User: The target is a putative thioesterase from Archaeoglobales, and the binder is an antibody Fv. Where do they meet?

Target: MRLEIEIWFGDVDAFGHVNNVKYARFLETARAKFFLEKFGKLEPTFVIRRLEMDFLVPMFLGETAVVEMWVGNIGNTSWEFLYRITDKASGREVVRARSVQVWVDLRTNTKMPIPEDVRKVLEAERRDEE

Starting design: VH: QVQLQESGPGLVKPSETLSLTCTVSGFSISFKYWHWVRQAPGKGLEWLGVIYNDVDPNYNTPFTSRLTISVDTSKNQFSLKLSSVTAADTAVYYCARLKDNALDHWGQGTLVTVSS VL: EIVLTQSPDFQSVTPKEKVTITCRASQSVMNLLHWYQQKPDQSPKLLIKHASQSVSGIPSRFSGSGSGTDFTLTINSLEAEDAATYYCQQILRGPVTFGQGTKLEIK

Backbone model:
């Protein structure tokens, strides 16, 4: 999964840098677009158990963020998304991230096995970490 | 160990297209940022551009109309084409890998001379 | 575009002396500035990354300092093999740019 996000006035703080919280929003957009593209709908049937982000260098107003997301390890009820955010103009790595999603029954808020149709899509998008 | 090797014709006629290939060994070219840099004889280093997965290369401003960078993942190679060359394009051309936001591995470089 | 200006352009140096090379950026590059060494007829080699971070396989006599717009590469006891051209480079803002180079020669 790859998408581009133009850095806008609402994304930067008083120091002219992208606010670190905004990068988490960029990751969420990548997850949402992934499910929309693969299943034709936004699917709210998982929760984020863990989000790890390394903020390596800043981005600035007027730059374009390239968000790349792929699938890491896949468990019975959970899987990893791995992320890289780079500056389009130079290729510099700005953010490295990892999230752990857990498939849940929304009625009971309990874990469930990843549905087989979802698992097949995740396996097709899997690649080695790093 | 990552190794990079530039290859291509060492002599190109004015107005023709300079074409170079960088072969990457010891590492997959996929999902990485790869750069081209050149150096005219007796001059400094000049950044040409960058590419990721044969998607949306970015070029240094003076080259946007003449430069094409592409990737061939099946051959683990990336390439440079520079059209309408002049004597000013005579240089040693380097390919390089971006890691930890630095160009940590460079090819040996290949001299391309533009002469009639 | 961020212009990097090195000083001096050229310096004739004696072995075992301390050598300093400066790089000034036209606007802040924070600490995202790298130093490269290029010996005659060789490709550039990464010496220092992120202004002051050491690189594996590089002799400890090489060190870097600075942030923002003013940076220094220091060679604390020059060796004859250090005769080369040195370049600073920034990648904080596109396009990627290099300094004009500093050539060191042995007296």
């Amino acid at each position: 999964m790859r998408l581009e996000i133009e850095i806008w006035f609402g994304d930067v703080d008083a120091f002219g840098h992208v606010n670190n919280v905004k990068y988490a929003r960029f990751l969420e957009t990548a997850r949402a677009k992934f499910f929309l593209e693969k299943f034709g709908k936004l699917e709210p049937t998982f929760v984020i158990r863990r989000l790890e982000m390394d903020f390596l260098v800043p981005m600035f107003l007027g730059e374009t963020a390239v968000v790349e997301m792929w699938v890491g390890n896949i468990g019975n009820t959970s899987w990893e998304f791995l992320y890289r955010i780079t500056d389009k103009a130079s290729g510099r790595e700005v953010v490295r991230a990892r999230s752990v999603q857990v498939w849940v029954d929304l009625r009971t808020n309990t874990k469930m096995p990843i549905p087989e149709d979802v698992r097949k899509v995740l396996e097709a998008e899997r690649r080695d970490e790093e | 160990q990552v190794q990079l090797q530039e290859s291509g014709p060492g002599l190109v006629k004015p107005s023709e297209t300079l074409s170079l290939t960088c072969t990457v060994s010891g590492f997959s070219i996929s999902f990485k940022y790869w750069h081209w840099v050149r150096q005219a004889p007796g001059k400094g280093l000049e950044w040409l551009g960058v590419i990721y997965n044969d998607v949306d290369p970015n070029y240094n401003t003076p080259f946007t109309s003449r430069l094409t960078i592409s990737v061939d993942t099946s051959k683990n190679q990336f390439s440079l084409k520079l059209s309408s060359v002049t004597a000013a394009d005579t240089a040693v051309y380097y390919c390089a890998r971006l890691k930890d936001n630095a160009l940590d591995h460079w090819g040996q470089g290949t001299l391309v001379t533009v002469s009639s | 575009e961020i212009v990097l200006t090195q000083s001096p352009d050229f310096q004739s140096v004696t072995p075992k002396e301390k050598v300093t090379i400066t790089c000034r950026a036209s606007q802040s590059v924070m600490n995202l500035l790298h130093w490269y060494q290029q010996k005659p007829d060789q490709s550039p080699k990464l010496l220092i990354k992120h202004a002051s971070q050491s690189v594996s396989g590089i002799p400890s006599r090489f060190s870097g300092s600075g942030s923002g717009t003013d940076f220094t590469l220091t060679i604390n006891s020059l060796e004859a093999e250090d005769a080369a051209t040195y370049y600073c480079q920034q990648i904080l803002r596109g396009p990627v740019t290099f300094g004009q180079g500093t050539k060191l020669e042995i007296k």

Reply: The site centres on the target's loop from K88 to E93, with neighbouring strands and a nonpolar patch at V57, P58 and F60. Every structure and outcome here is computed, with nothing measured in a lab. Numbering is sequential along each chain. Antibody residues are marked heavy or light, and the rest are the target's.

User: Heavy F31 contacts R84 and R127, light L92 contacts P58, F60 and R92, light R93 lies against F60, and light G94 grazes D87 and A89. What happens with heavy F31→E plus light L92→Y, R93→W and G94→S?

Reply: This mutant is predicted to be strongly deleterious, so the starting design stays. No reliable pose emerges. Two bulky aromatics may crowd the patch around F60, but no mutation can be singled out.

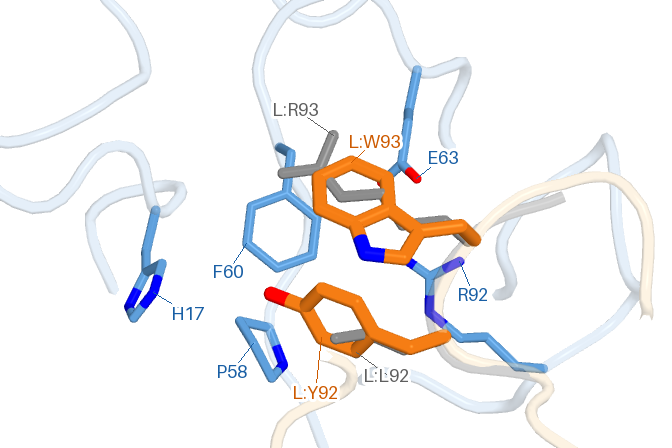
Light L92→Y and R93→W overlaid on the earlier pose near target P58 and F60, with old side chains gray, new ones orange and target residues blue. Here and below, any dashes link polar atoms that lie close in one sampled model; only those that persist from model to model count as bonds in the text.

User: What about light M30→L, which rests on P58, with light I91→Y, which sits against S90 and R92?

Reply: The pair is predicted to be neutral and is not kept. Leucine still touches P58, while tyrosine retains R92 and hydrogen-bonds to the S90 backbone. Apparently they do about as much as the residues they replace.

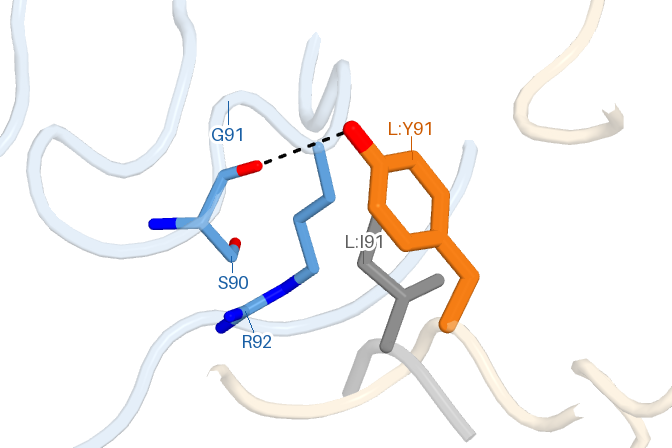
Light I91→Y beside target S90, G91 and R92.

User: Heavy V55 touches R2, and heavy D56 lies near E4. How do heavy V55→L and D56→K fare?

Reply: They are predicted to stabilize the complex, giving the best design so far. Leucine reaches V66 as well as R2, lysine brushes K88, and heavy D54 gains a salt bridge to R2, although light I91 loses R92. Wider nonpolar contact and relief of the repulsion from E4 may both help.

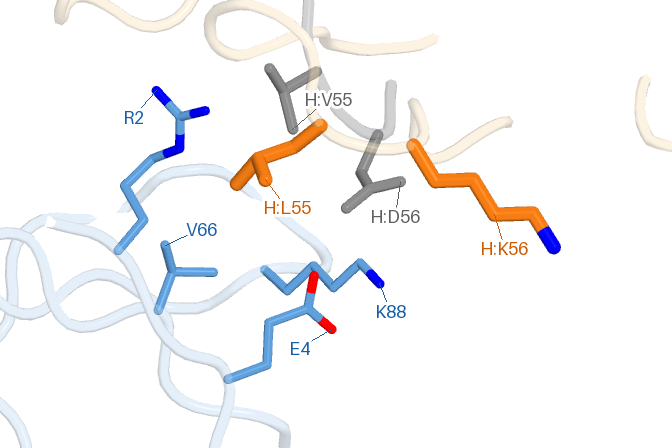
Heavy V55→L and D56→K among target R2, E4, V66 and K88.

User: And heavy K56→T, at that faint K88 contact, with light L32→V, which touches V57?

Reply: This is expected to be a stronger binder, and both mutations carry forward. Their own contacts are unchanged. Elsewhere, heavy H35 gains a hydrogen bond to the S90 backbone and light L92 settles against P58, while heavy F31 loses contact with E68 and light V96 with S90. The smaller side chains may let the antibody seat differently.

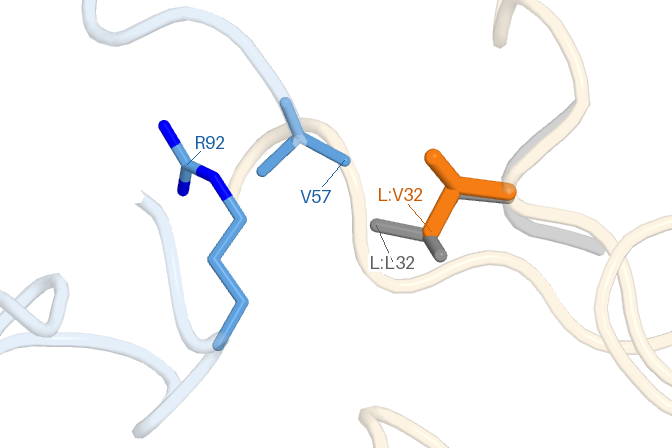
Light L32→V near target V57 and R92.

User: Heavy F31 leans on R127 and bonds to R84 through its backbone, while heavy L55 covers R2 and V66. What do heavy F31→W and L55→E do?

Reply: They are predicted to destabilize the complex. Tryptophan touches E68 and R127 but drops the R84 bond. Glutamate forms a salt bridge with R2, yet heavy D54 loses its own, and the V66 contact and heavy H35 bond disappear. The new charge pair seems merely to replace an existing one.

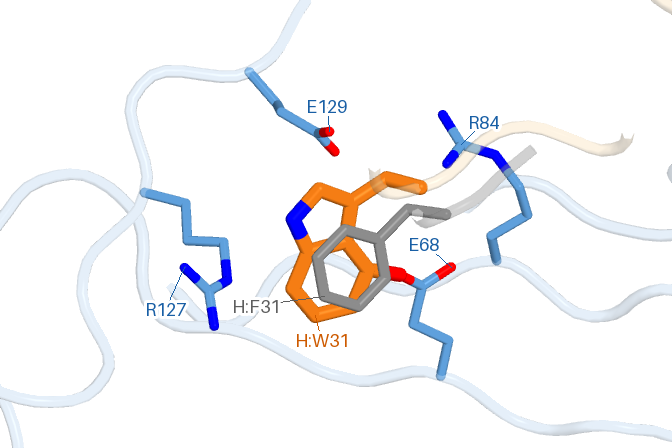
Heavy F31→W amid target E68, R84 and R127.

User: Heavy Y33 hydrogen-bonds to T86 and lies across T86 and G91, and heavy V50 touches S90. What of heavy Y33→L with V50→I?

Reply: A much weaker binder is expected. Leucine touches T86 without the hydrogen bond, and isoleucine shifts to G91. Light V96 regains S90, but heavy H35 loses its bond and heavy L98 loses G91. The close fit around the target loop is probably disturbed.

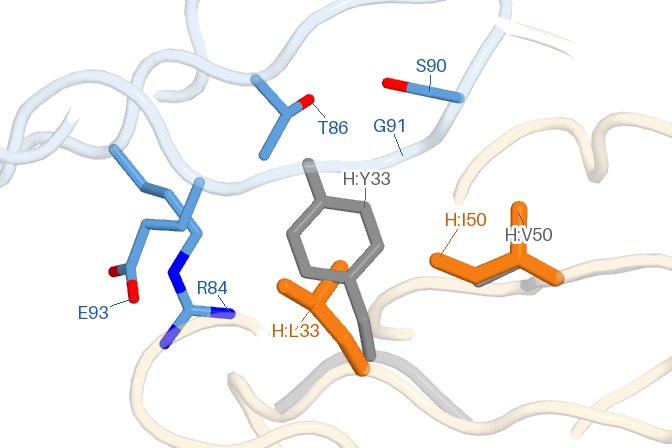
Heavy Y33→L and V50→I near target T86, S90 and G91, with the old binder overlaid on the new pose.

User: Suppose heavy Y33→D comes instead with heavy L98→I, which also rests on G91?

Reply: That is predicted to destabilize the complex greatly, leaving no dependable pose. Aspartate presumably cannot cover the surface that the tyrosine ring does, though isoleucine's different branching may matter too.

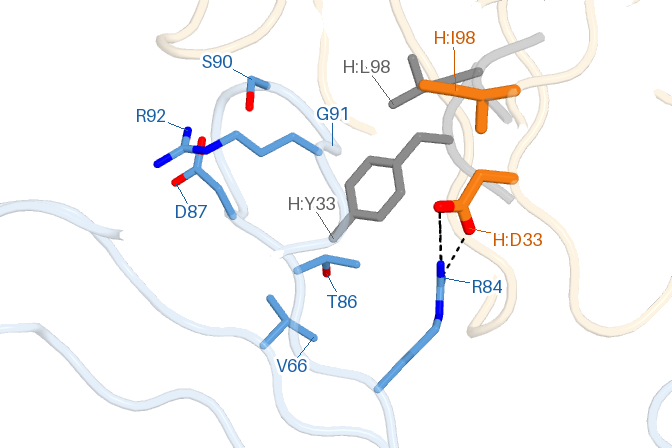
Heavy Y33→D and L98→I around target T86 and G91.

User: Heavy F31 meets R84 and R127, heavy N58 touches A89, light L92 meets P58 and R92, and light G94 has no lasting contact. What follows from heavy F31→L and N58→S with light L92→N and G94→S?

Reply: The set is predicted to be beneficial and becomes the best design so far. Both serines touch A89, and heavy S58 hydrogen-bonds to the K88 backbone. Light N92 keeps its backbone bond to R92, while heavy L31 only skims R84. Small polar residues plausibly fit close to the loop, but the four mutations share the credit.

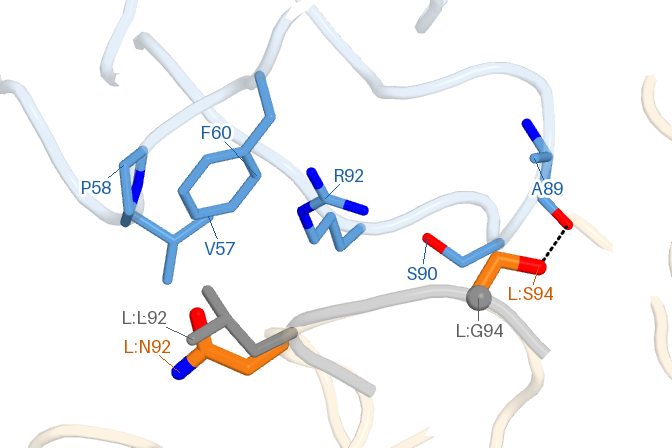
Light L92→N and G94→S near target P58, A89 and R92.

User: From there, what about heavy L31→D, Y33→H and D54→N with light V32→I? The old residues respectively skim R84, hold T86 and G91, pair with R2 and touch V57.

Reply: This mutant is expected to be a weaker binder. Aspartate pairs with R127 but approaches the like-charged E68. Histidine and isoleucine preserve the packing, yet the T86 hydrogen bond, R2 salt bridge and heavy H35 bond vanish. Those losses likely outweigh the easing of repulsion between heavy K32 and R84.

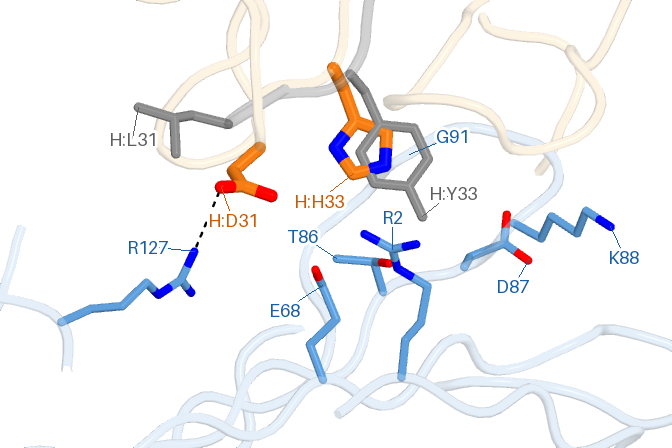
Heavy Y33→H and L31→D with target E68, T86, G91 and R127.

User: Heavy L31 and N53 only graze R84 and R2, respectively. How do heavy L31→F and N53→L compare?

Reply: The effect is predicted to be neutral, and neither is adopted. Phenylalanine recovers the R127 contact and leucine scarcely reaches R2, suggesting that extra nonpolar surface at this edge adds little.

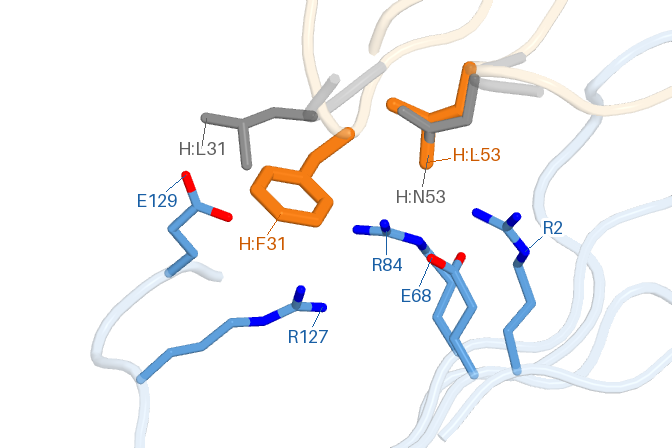
Heavy L31→F and N53→L near target R2, R84 and R127.

User: Consider heavy Y33→F and H35→E, where the old residues bond to T86 and S90, plus light M30→L and R93→A, where they touch P58 and F60.

Reply: Together they are predicted to be highly deleterious, and the antibody cannot be placed with confidence. Removing the tyrosine hydroxyl, the histidine ring and the arginine's long side chain could each contribute. Light M30→L is less suspect, since it also appears in a neutral mutant.

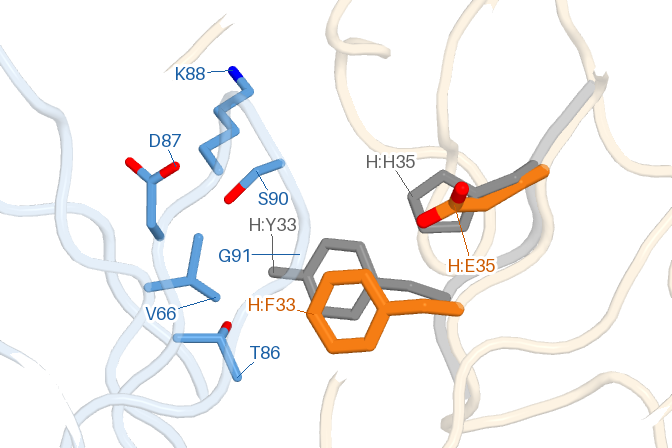
Heavy Y33→F and H35→E overlaid on the earlier pose by target T86 and S90.

User: Heavy Y52 lies against E68 and hydrogen-bonds to it, while the light N92 backbone bonds to R92. What about heavy Y52→N with light N92→W?

Reply: The pair is predicted to be deleterious. Tryptophan keeps the backbone bond and adds P58 and F60, while heavy N52 and the heavy N53 backbone bond to R2. These gains apparently fail to make up for the tyrosine's hold on E68.

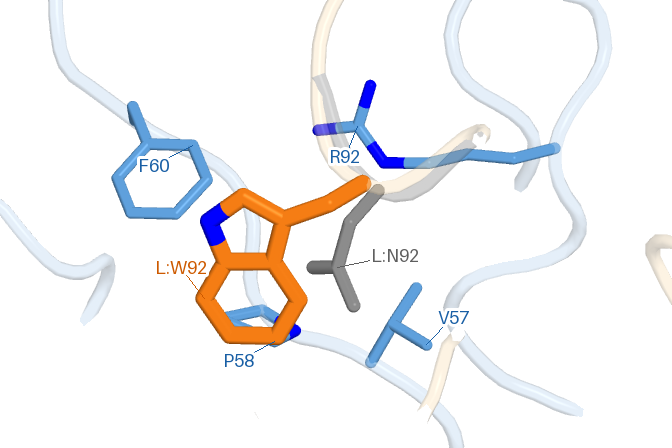
Light N92→W beside target P58, F60 and R92.

User: Heavy T56 brushes K88, heavy S58 holds K88 and A89, light I91 touches S90 and R92, and light S94 meets A89. What happens with heavy T56→D and S58→N plus light I91→F and S94→G?

Reply: A far weaker binder is expected, with no trustworthy pose. Three mutations restore starting residues, which may revive the repulsion from E4 and loosen the grip on the loop. The phenylalanine's part is unclear.

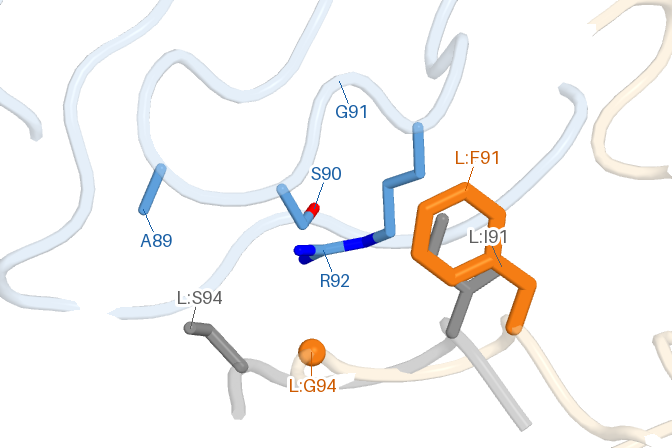
Light I91→F and S94→G along target A89 to R92.

User: And heavy H35→G, at the bond to the S90 backbone, with heavy T56→E, at the glancing K88 contact?

Reply: They are predicted to destabilize the complex severely, and the pose is uncertain. Glycine has no side chain to make that bond, and glutamate may put negative charge back near E4.

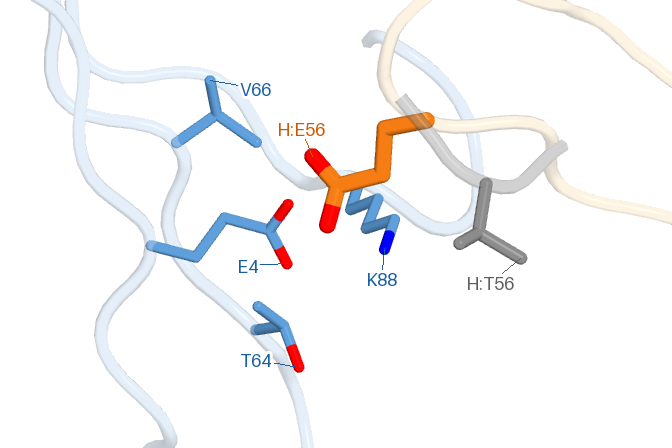
Heavy T56→E overlaid on the earlier pose near target E4 and K88.

User: What if heavy H35→S changes that same S90 partner, while light R93→G changes the residue lying on F60?

Reply: This is predicted to be strongly deleterious too, with no clear arrangement. Serine may be too short to reach S90, and glycine offers F60 no side chain and could make its own loop more flexible.

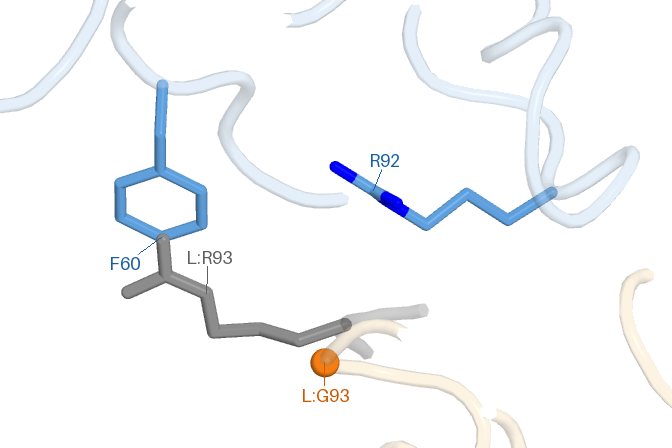
Light R93→G overlaid on the earlier pose by target F60 and R92.

User: How about heavy Y33→Q and N53→Q with light N92→D and R93→M? The old residues respectively hold T86 and G91, graze R2, bond to R92 and touch F60.

Reply: The mutant is expected to be a much weaker binder. Without a reliable pose, contacts cannot explain why, although every mutant that replaces heavy Y33 fares poorly, hinting that the tyrosine matters.

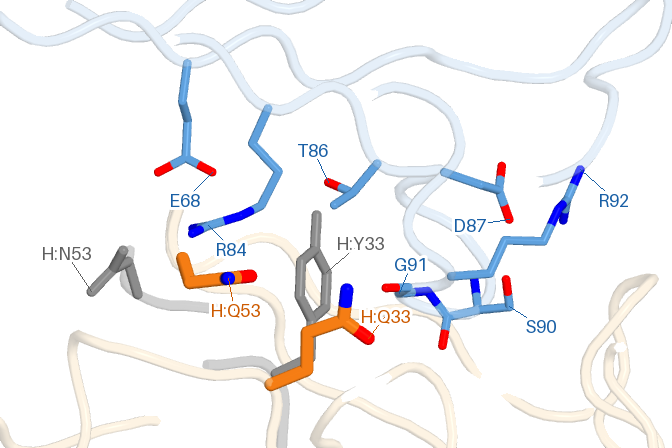
Heavy Y33→Q and N53→Q overlaid on the earlier pose near target E68, T86 and G91.

User: Heavy L31 skims R84, and heavy T56 skims K88. What do heavy L31→D and T56→N do?

Reply: They are predicted to destabilize the complex. Asparagine still just reaches K88. Aspartate gains a salt bridge to R127 and bonds to R84 through its backbone, but it sits near E68. That repulsion, and the cost of stripping water from a charge, may outweigh the gains.

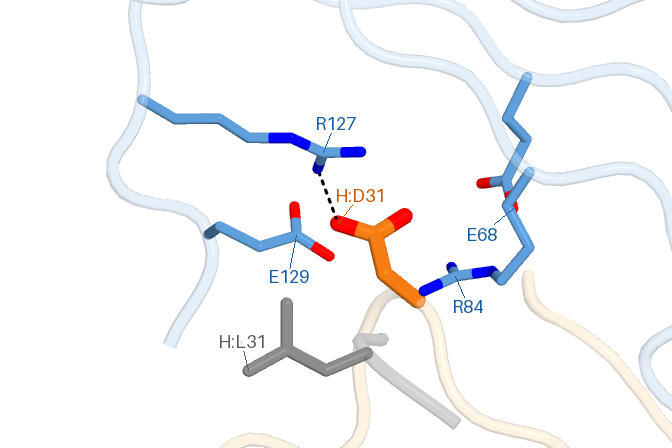
Heavy L31→D among target E68, R84 and R127.

User: Which design comes out best overall?

Reply: It carries heavy F31→L, V55→L, D56→T and N58→S, with light L32→V, L92→N and G94→S. It is expected to be a far stronger binder than the start, though confidence in its modelled interface is moderate.

Final design: VH: QVQLQESGPGLVKPSETLSLTCTVSGFSISLKYWHWVRQAPGKGLEWLGVIYNDLTPSYNTPFTSRLTISVDTSKNQFSLKLSSVTAADTAVYYCARLKDNALDHWGQGTLVTVSS VL: EIVLTQSPDFQSVTPKEKVTITCRASQSVMNVLHWYQQKPDQSPKLLIKHASQSVSGIPSRFSGSGSGTDFTLTINSLEAEDAATYYCQQINRSPVTFGQGTKLEIK

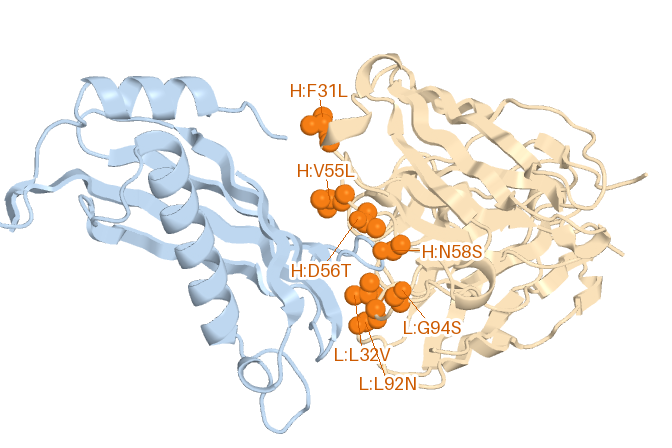
The final complex, with the target pale blue, the binder pale orange and side chains that differ from the start as orange spheres.

User: What does this target want from a binder?

Reply: The predictions favor a close, hydrogen-bonded fit around T86 to E93: tyrosine at heavy 33 for T86 and G91, histidine at heavy 35 for the S90 backbone, and small serines at heavy 58 and light 94 beside A89. Heavy V50, L98 and N101 and light I91 and N92 complete that grip.

On the strands, they favor heavy Y52 against E68, an acid at heavy 54 for R2, leucine at heavy 55 reaching V66, and a small uncharged threonine at heavy 56. The nonpolar patch is covered by light V32 and M30 and the long side chain of light R93.

They disfavor acids at heavy 31 and 56, near E68 and E4, and replacing heavy Y33, H35 or Y52 or light R93, even when new contacts appear elsewhere. Because the mutations come in groups, each preference at a single position remains an inference.